A binder for this site has to cover a hydrophobic patch bordered by acidic side chains, burying nonpolar surface without stranding the carboxylates that lose their water. The target is a chemotaxis protein histidine kinase from Litoreibacter, possibly just one domain of it.

Target sequence: MLNWSRVAELKDDLGAEDFQEVTALFLEEVEEKLAALGDAPPADDLHFLKGSAANLGFEGFRAMCERMEQMPAAPPVAELHALYQQSKTAFLEGLQT

Starting 63-residue minibinder: SLEELLERIERKIRFEFVMRYLDLAEDIRESGVPFDQEGSQRLFRAIMRGADEVVEEVARLLR

A model of the two together, with the target as the first chain:
């Protein structure tokens, strides 16, 4: 679900304060994009979500975006929303422990 | 409202500049040129100063 090595790399790279700002910014942009998705997401939107997910270490979400971008029988958009929420919850809980 | 638009534009500009920093930092690391944590933080802050300048210019243009 999460690539914690990537999360740690990003945090070390930016420092704690800048890391918090960047992650908040990325989560807000991803959530705005997700809220605007219809049943047939455009390839550009999936590419945006995939790239953003890769940077945050949301590996499960990234992989689902990639699958939906490449496959005619992609998972439904509802599964993407659910996986994002699971990823966000795990991410925020992991940062607090 | 204009204030709400400017806030949204600022967020999108800052997001794009962060994305460019991340791509650049990755390219530098793959190059093999020395690039430690202090250097990466200095680069990030320099890039985000650029983002601030763009945001200010957009605000001047739209007000």
């Amino acid at each position: 679900m999460l690539n914690w090595s990537r999360v740690a790399e990003l945090k070390d790279d930016l420092g704690a304060e800048d890391f918090q700002e960047v992650t908040a910014l990325f989560l807000e942009e991803v959530e705005e994009k997700l809220a605007a998705l219809g049943d047939a997401p455009p390839a550009d939107d999936l590419h945006f979500l995939k790239g953003s997910a890769a940077n945050l270490g949301f590996e499960g979400f990234r992989a689902m975006c990639e699958r939906m971008e490449q496959m005619p029988a992609a998972p439904p958009v509802a599964e993407l929303h659910a996986l994002y929420q699971q990823s966000k919850t795990a991410f925020l809980e992991g940062l607090q422990t | 409202s204009l204030e709400e638009l400017l806030e949204r534009i600022e967020r999108k500009i800052r997001f794009e500049f962060v994305m460019r920093y991340l791509d650049l930092a990755e390219d530098i690391r793959e190059s093999g040129v020395p690039f430690d944590q202090e250097g990466s933080q200095r680069l990030f802050r320099a890039i985000m100063r650029g983002a601030d300048e763009v945001v200010e210019e957009v605000a001047r243009l739209l007000r």

All structures here are computer models, and all outcomes are predictions from scoring them, with nothing measured.

Initially, binder helix 1 lays Phe15, Val18, Met19 and Leu22 around target Phe26, while its Arg11, Lys12 and Arg14 pair with target glutamates. Helix 2 sets Phe44 against target Leu14, Asp18 and Val22. Each candidate is built from the running best and compared with it, beginning with this design.

With Y21L and L22H in helix 1, the first candidate ranks far lower. Binder Tyr21 had hydrogen-bonded to target Asp13 and leaned on Leu14, while binder Leu22 covered target Phe26 and Asn55. A polar imidazole may suit that spot poorly, but the complex cannot be modelled reliably.

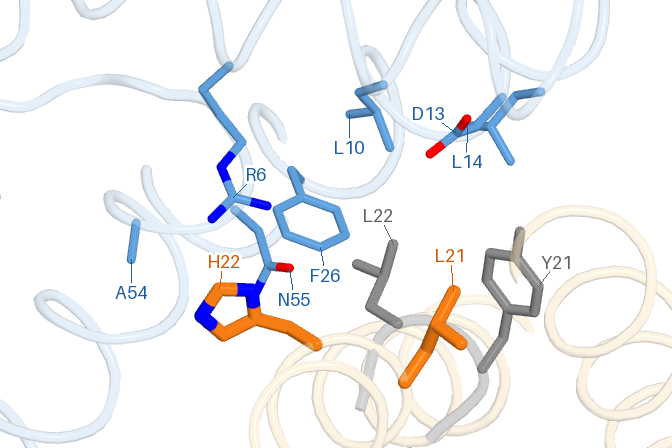
Y21L and L22H near target Asp13, Leu14 and Phe26, with old side chains gray, new ones orange and target residues blue. In every panel, a dashed line is a polar contact in that particular model; the text counts only contacts that most of the models share.

Combining L22M, F44Q and R45K is far inferior by the score. No dependable binding mode emerges. Glutamine probably cannot replace the hydrophobic cover of binder Phe44, though the salt bridge from binder Arg45 to target Asp18 is also at stake.

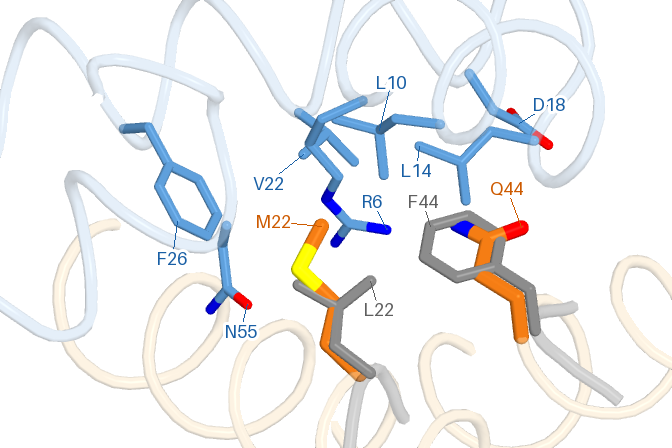
L22M and F44Q beside target Leu14, Val22 and Phe26.

Next come R14K, F15Q, S40D and Q41T, which rank far lower and leave the binder's placement uncertain. The binder gives up a ring that lay among target Leu25, Phe26, Glu29 and Phe48. Its Ser40, a hydrogen-bond partner of target Asp13, also becomes a potentially repulsive carboxylate.

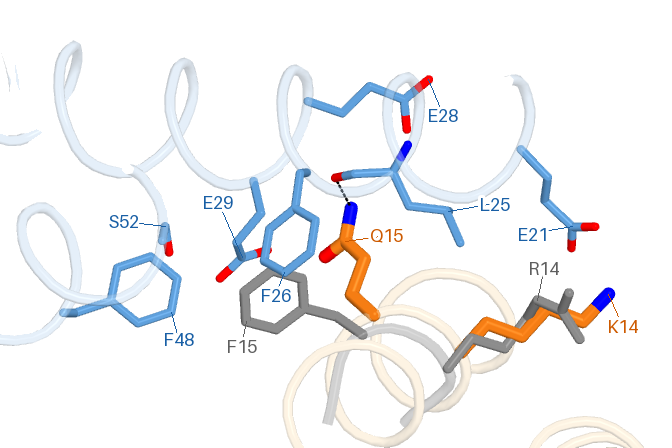
F15Q and R14K with target Glu21, Phe26 and Phe48.

A candidate carrying R11K, K12R and F15W ranks about level and is not kept. Binder Trp15 fills the same site, also reaching target Leu56 and hydrogen-bonding to Ser52. Binder Lys11, however, bridges only to target Glu28, whereas arginine also reached Glu29 and Glu32, and binder Val18 and Met19 leave target Phe26. Gains and losses may cancel.

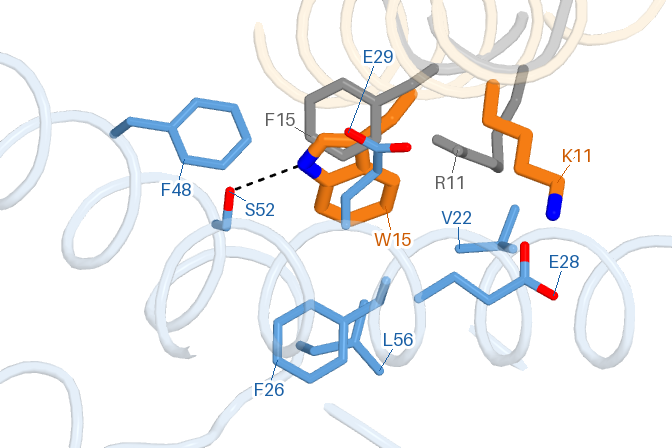
F15W and R11K among target Glu28, Phe48, Ser52 and Leu56.

R11A, F15L and Q41E together are inferior by the score. Binder Leu15 keeps the phenylalanine's neighbours, but Ala11 forfeits the salt bridges, and Glu41 only grazes target Leu14. Lost charge pairing is a plausible cause, though it is not isolated.

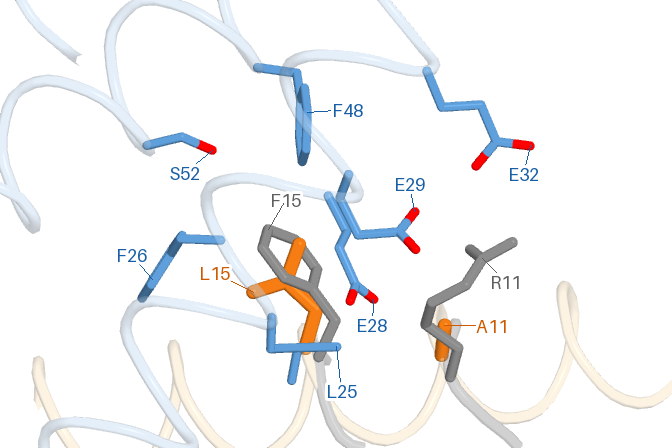
F15L and R11A near target Phe26, Glu28, Glu29 and Glu32.

The set F15R, L22A, R29E and Q37S ranks far lower. Without a trustworthy model, chemistry is the only guide: a charge replaces the binder's ring at 15, position 22 shrinks, and an acid replaces the arginine that paired with target Asp13.

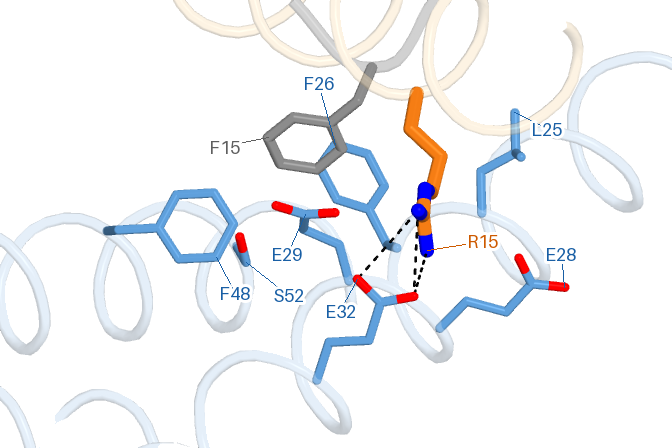
F15R with target Leu25, Phe26 and Phe48.

With K12A, F15T, Y21M and Q41R, the design is far inferior by the score. Its bound arrangement is again unresolved. Alanine cannot make binder Lys12's salt bridges to target Glu29 and Glu32, and threonine is probably too small to span the hydrophobic site.

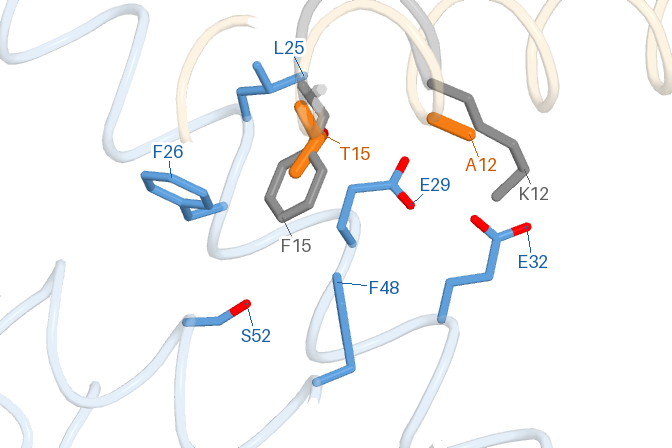
F15T and K12A beside target Phe26, Glu29 and Glu32.

The pair F15Y and Y21F ranks higher and becomes the running best. Binder Tyr15 stays against target Phe26 and Phe48 while adding a hydrogen bond to Ser52. Binder Phe21 surrenders the bond to target Asp13 but still rests on Leu14. A hydroxyl seems more useful at 15 than at 21, although either replacement could be responsible and other contacts shift too.

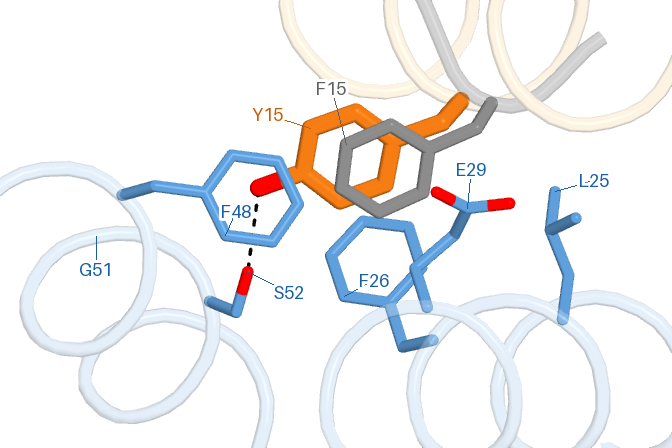
F15Y among target Phe26, Phe48 and Ser52.

Adding E3D, K12R and A25L is superior by the score, and all three are carried forward. Binder Leu25 lies against target Asp13, which alanine scarcely reached. Binder Arg12 keeps the bridge to target Glu29 and meets Phe48, despite approaching the positive Lys33, while binder Arg8 takes over target Glu32. Binder Asp3 makes no lasting contact, so the added packing is the likelier explanation.

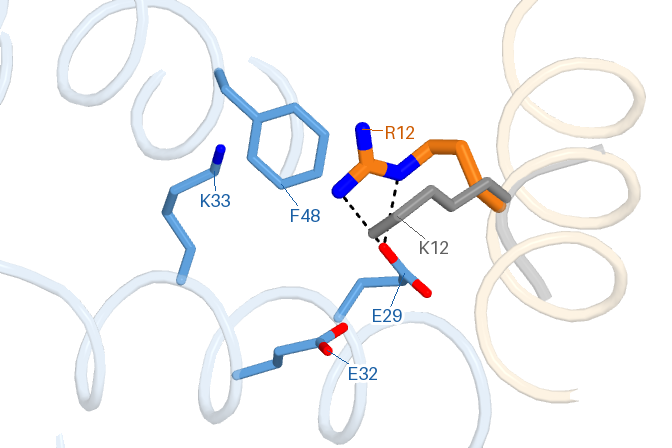
K12R near target Glu29, Glu32, Lys33 and Phe48.

The replacements R8M, L22I and R29I rank far lower. Binder Ile22 still meets target Leu10 and Asn55, but the salt bridges from binder positions 8 and 29 to target Glu32 and Asp13 disappear. Binder Val18 and Met19 also come off target Phe26, so both electrostatics and packing may suffer.

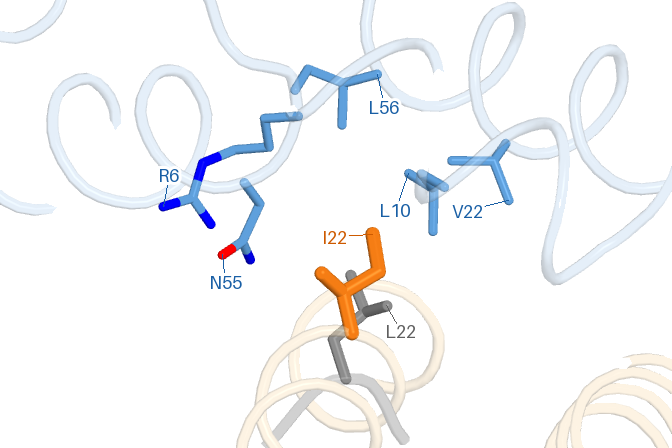
L22I beside target Leu10 and Asn55.

A candidate with Y15H, E26R, I47V and E56R ranks higher and takes over as the running best. Binder His15 reproduces tyrosine's packing and its hydrogen bond to target Ser52, and the other new residues make no persistent contact. The contacts therefore don't explain the gain. Turning two glutamates into arginines may improve long-range attraction to this acidic target.

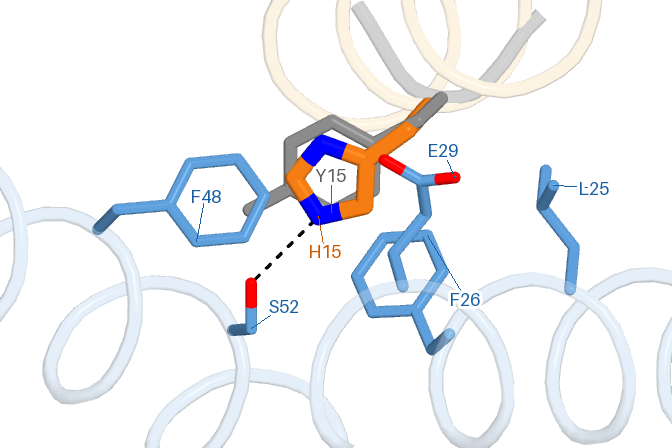
Y15H with target Phe26, Phe48 and Ser52.

R14Y, M19F, F21Y and Q37E prove far inferior by the score. The rings at binder positions 19 and 21 keep the existing partners. Binder Tyr14, however, loses the salt bridge to target Glu21, and binder Glu37 puts negative charge beside target Asp12, suggesting an electrostatic penalty.

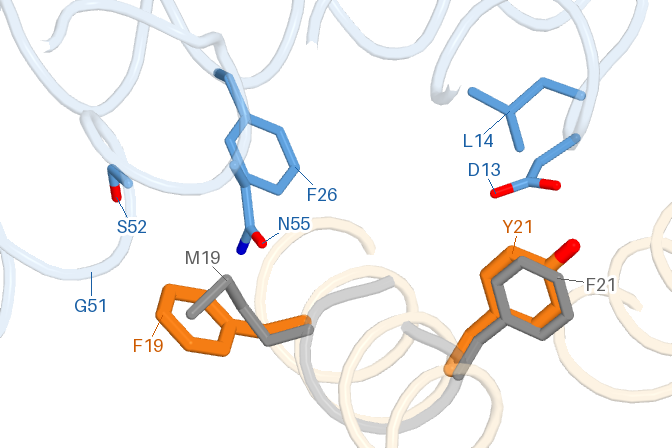
M19F and F21Y near target Leu14, Phe26 and Gly51.

Introducing R12K, F21Y, L25A and Q37S gives a candidate that ranks far lower. Binder Lys12 pairs with target Glu29 and Glu32 but leaves Phe48. Binder positions 21, 25 and 37 all loosen their hold on the target stretch from Asp12 to Leu14, so the likely cost is thinner packing at both ends of the interface.

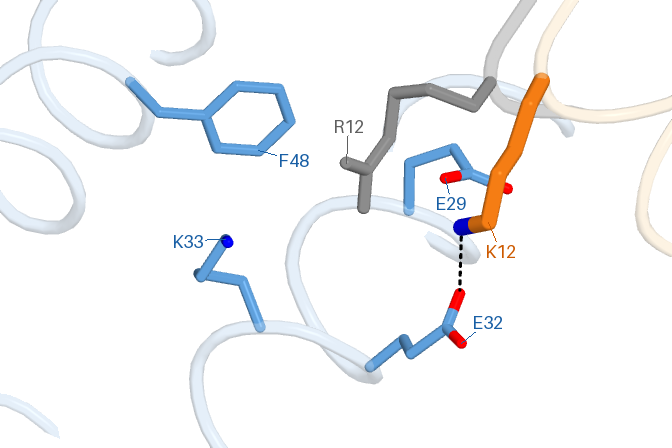
R12K beside target Glu29, Glu32 and Phe48.

The combination R14L, F21L, L22R and Q41A is far inferior by the score and yields no convincing complex. It removes the binder's partner for target Glu21, trims side chains that covered target Leu14, and puts a charge where leucine met target Leu10. Any of these could contribute.

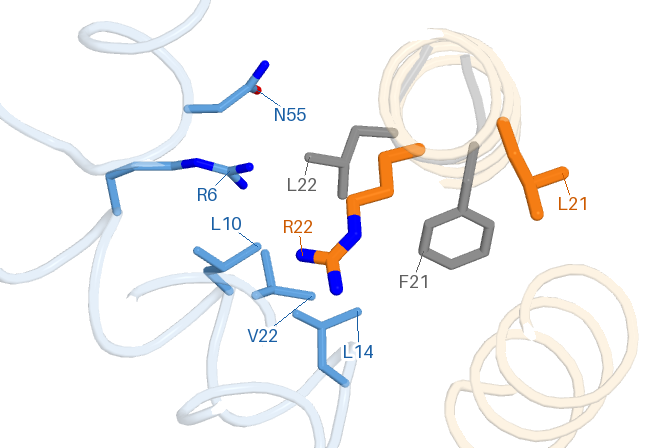
L22R and F21L, with the variant laid onto the earlier design's pose, near target Leu10, Leu14 and Asn55.

With R12Y, R14K, L22F and Q41E, the design ranks far lower. Binder Phe22 gains contact with target Phe26, but the salt bridges from binder positions 12 and 14 vanish, as does Gln41's hydrogen bond to the backbone of target Asp12. Extra hydrophobic contact apparently does not compensate.

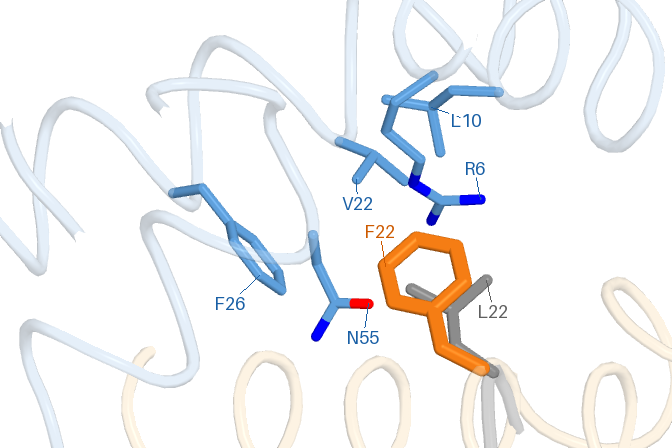
L22F among target Leu10, Phe26 and Asn55.

R12G, H15Y and L25N together are far inferior by the score. Binder Tyr15 matches histidine's contacts, and Asn25 trades packing on target Asp13 for a hydrogen bond. Glycine is the leading suspect, since it loses the bridge to target Glu29 and the contact with Phe48, and generally destabilizes helices.

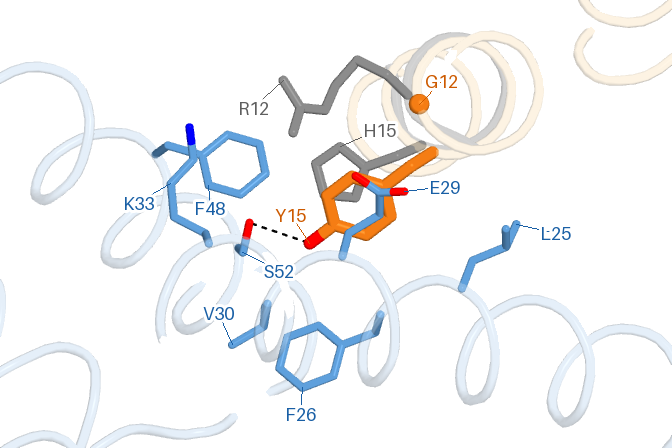
H15Y and R12G with target Glu29, Phe48 and Ser52.

The pair R11E and L25F ranks far lower. Binder Phe25 adds contact with target Leu10, but binder Glu11 abandons arginine's salt bridges and sits near the like-charged target Glu32. Binder His15 shifts from target Phe26 and Phe48 toward Glu28, as though repulsion had displaced the helix.

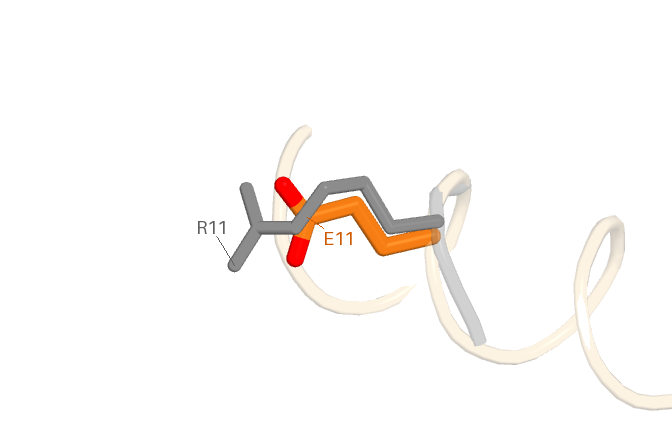
R11E, with the old binder laid onto the new pose and no target residue close enough to draw.

A candidate bearing R12K, H15Y, L25A and D27E is inferior by the score. Binder Tyr15 preserves the contacts at its site, and Glu27 has no stable target partner. Binder Lys12 loses target Phe48, binder Ala25 hardly reaches target Asp13, and binder Arg45 lets go of target Asp18. This again suggests that the larger side chains at 12 and 25 are useful.

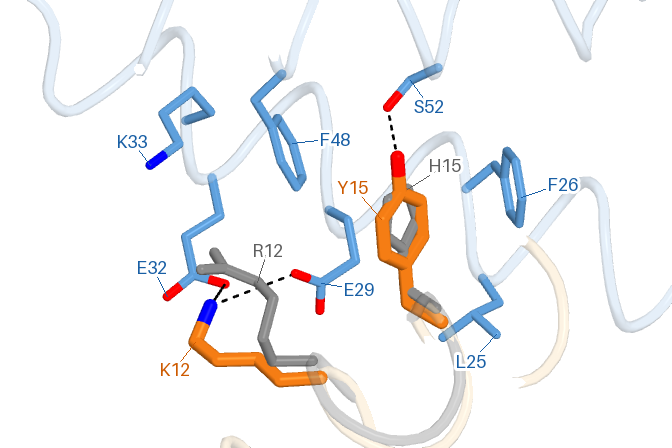
H15Y and R12K near target Glu29, Glu32, Phe48 and Ser52.

The best design overall is the one produced by Y15H, E26R, I47V and E56R. It ranks far higher than the start, with a confidently predicted interface, and differs from it by E3D, K12R, F15H, Y21F, A25L, E26R, I47V and E56R.

Final sequence: SLDELLERIERRIRHEFVMRFLDLLRDIRESGVPFDQEGSQRLFRAVMRGADEVVREVARLLR

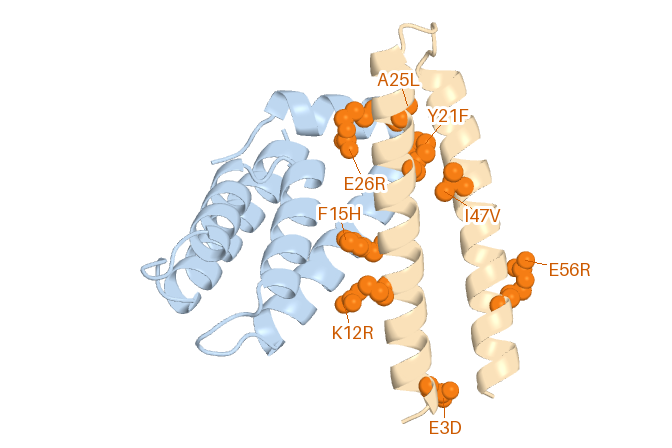
The whole final complex, with the target pale blue, the binder pale orange and side chains that differ from the start as orange spheres.

Since replacements always come in groups, preferences at single positions are inferences. The predictions favor a ring at binder position 15 that fits against target Phe26 and Phe48 and hydrogen-bonds to Ser52, as histidine and tyrosine do. They favor hydrophobic cover from binder Val18, Met19, Phe21, Leu22, Leu25 and Phe44, with neutral polar Gln37, Ser40 and Gln41 along target Asp12 to Gly15.

Around that core, the models prefer arginine: binder positions 8, 11 and 12 for the target's Glu28, Glu29 and Glu32 cluster, 14 for target Glu21, 29 for target Glu9 and Asp13, and 45 for target Asp18. They disfavor acids facing this rim, removal of its salt-bridge partners, and small or charged side chains in place of the binder's hydrophobic core.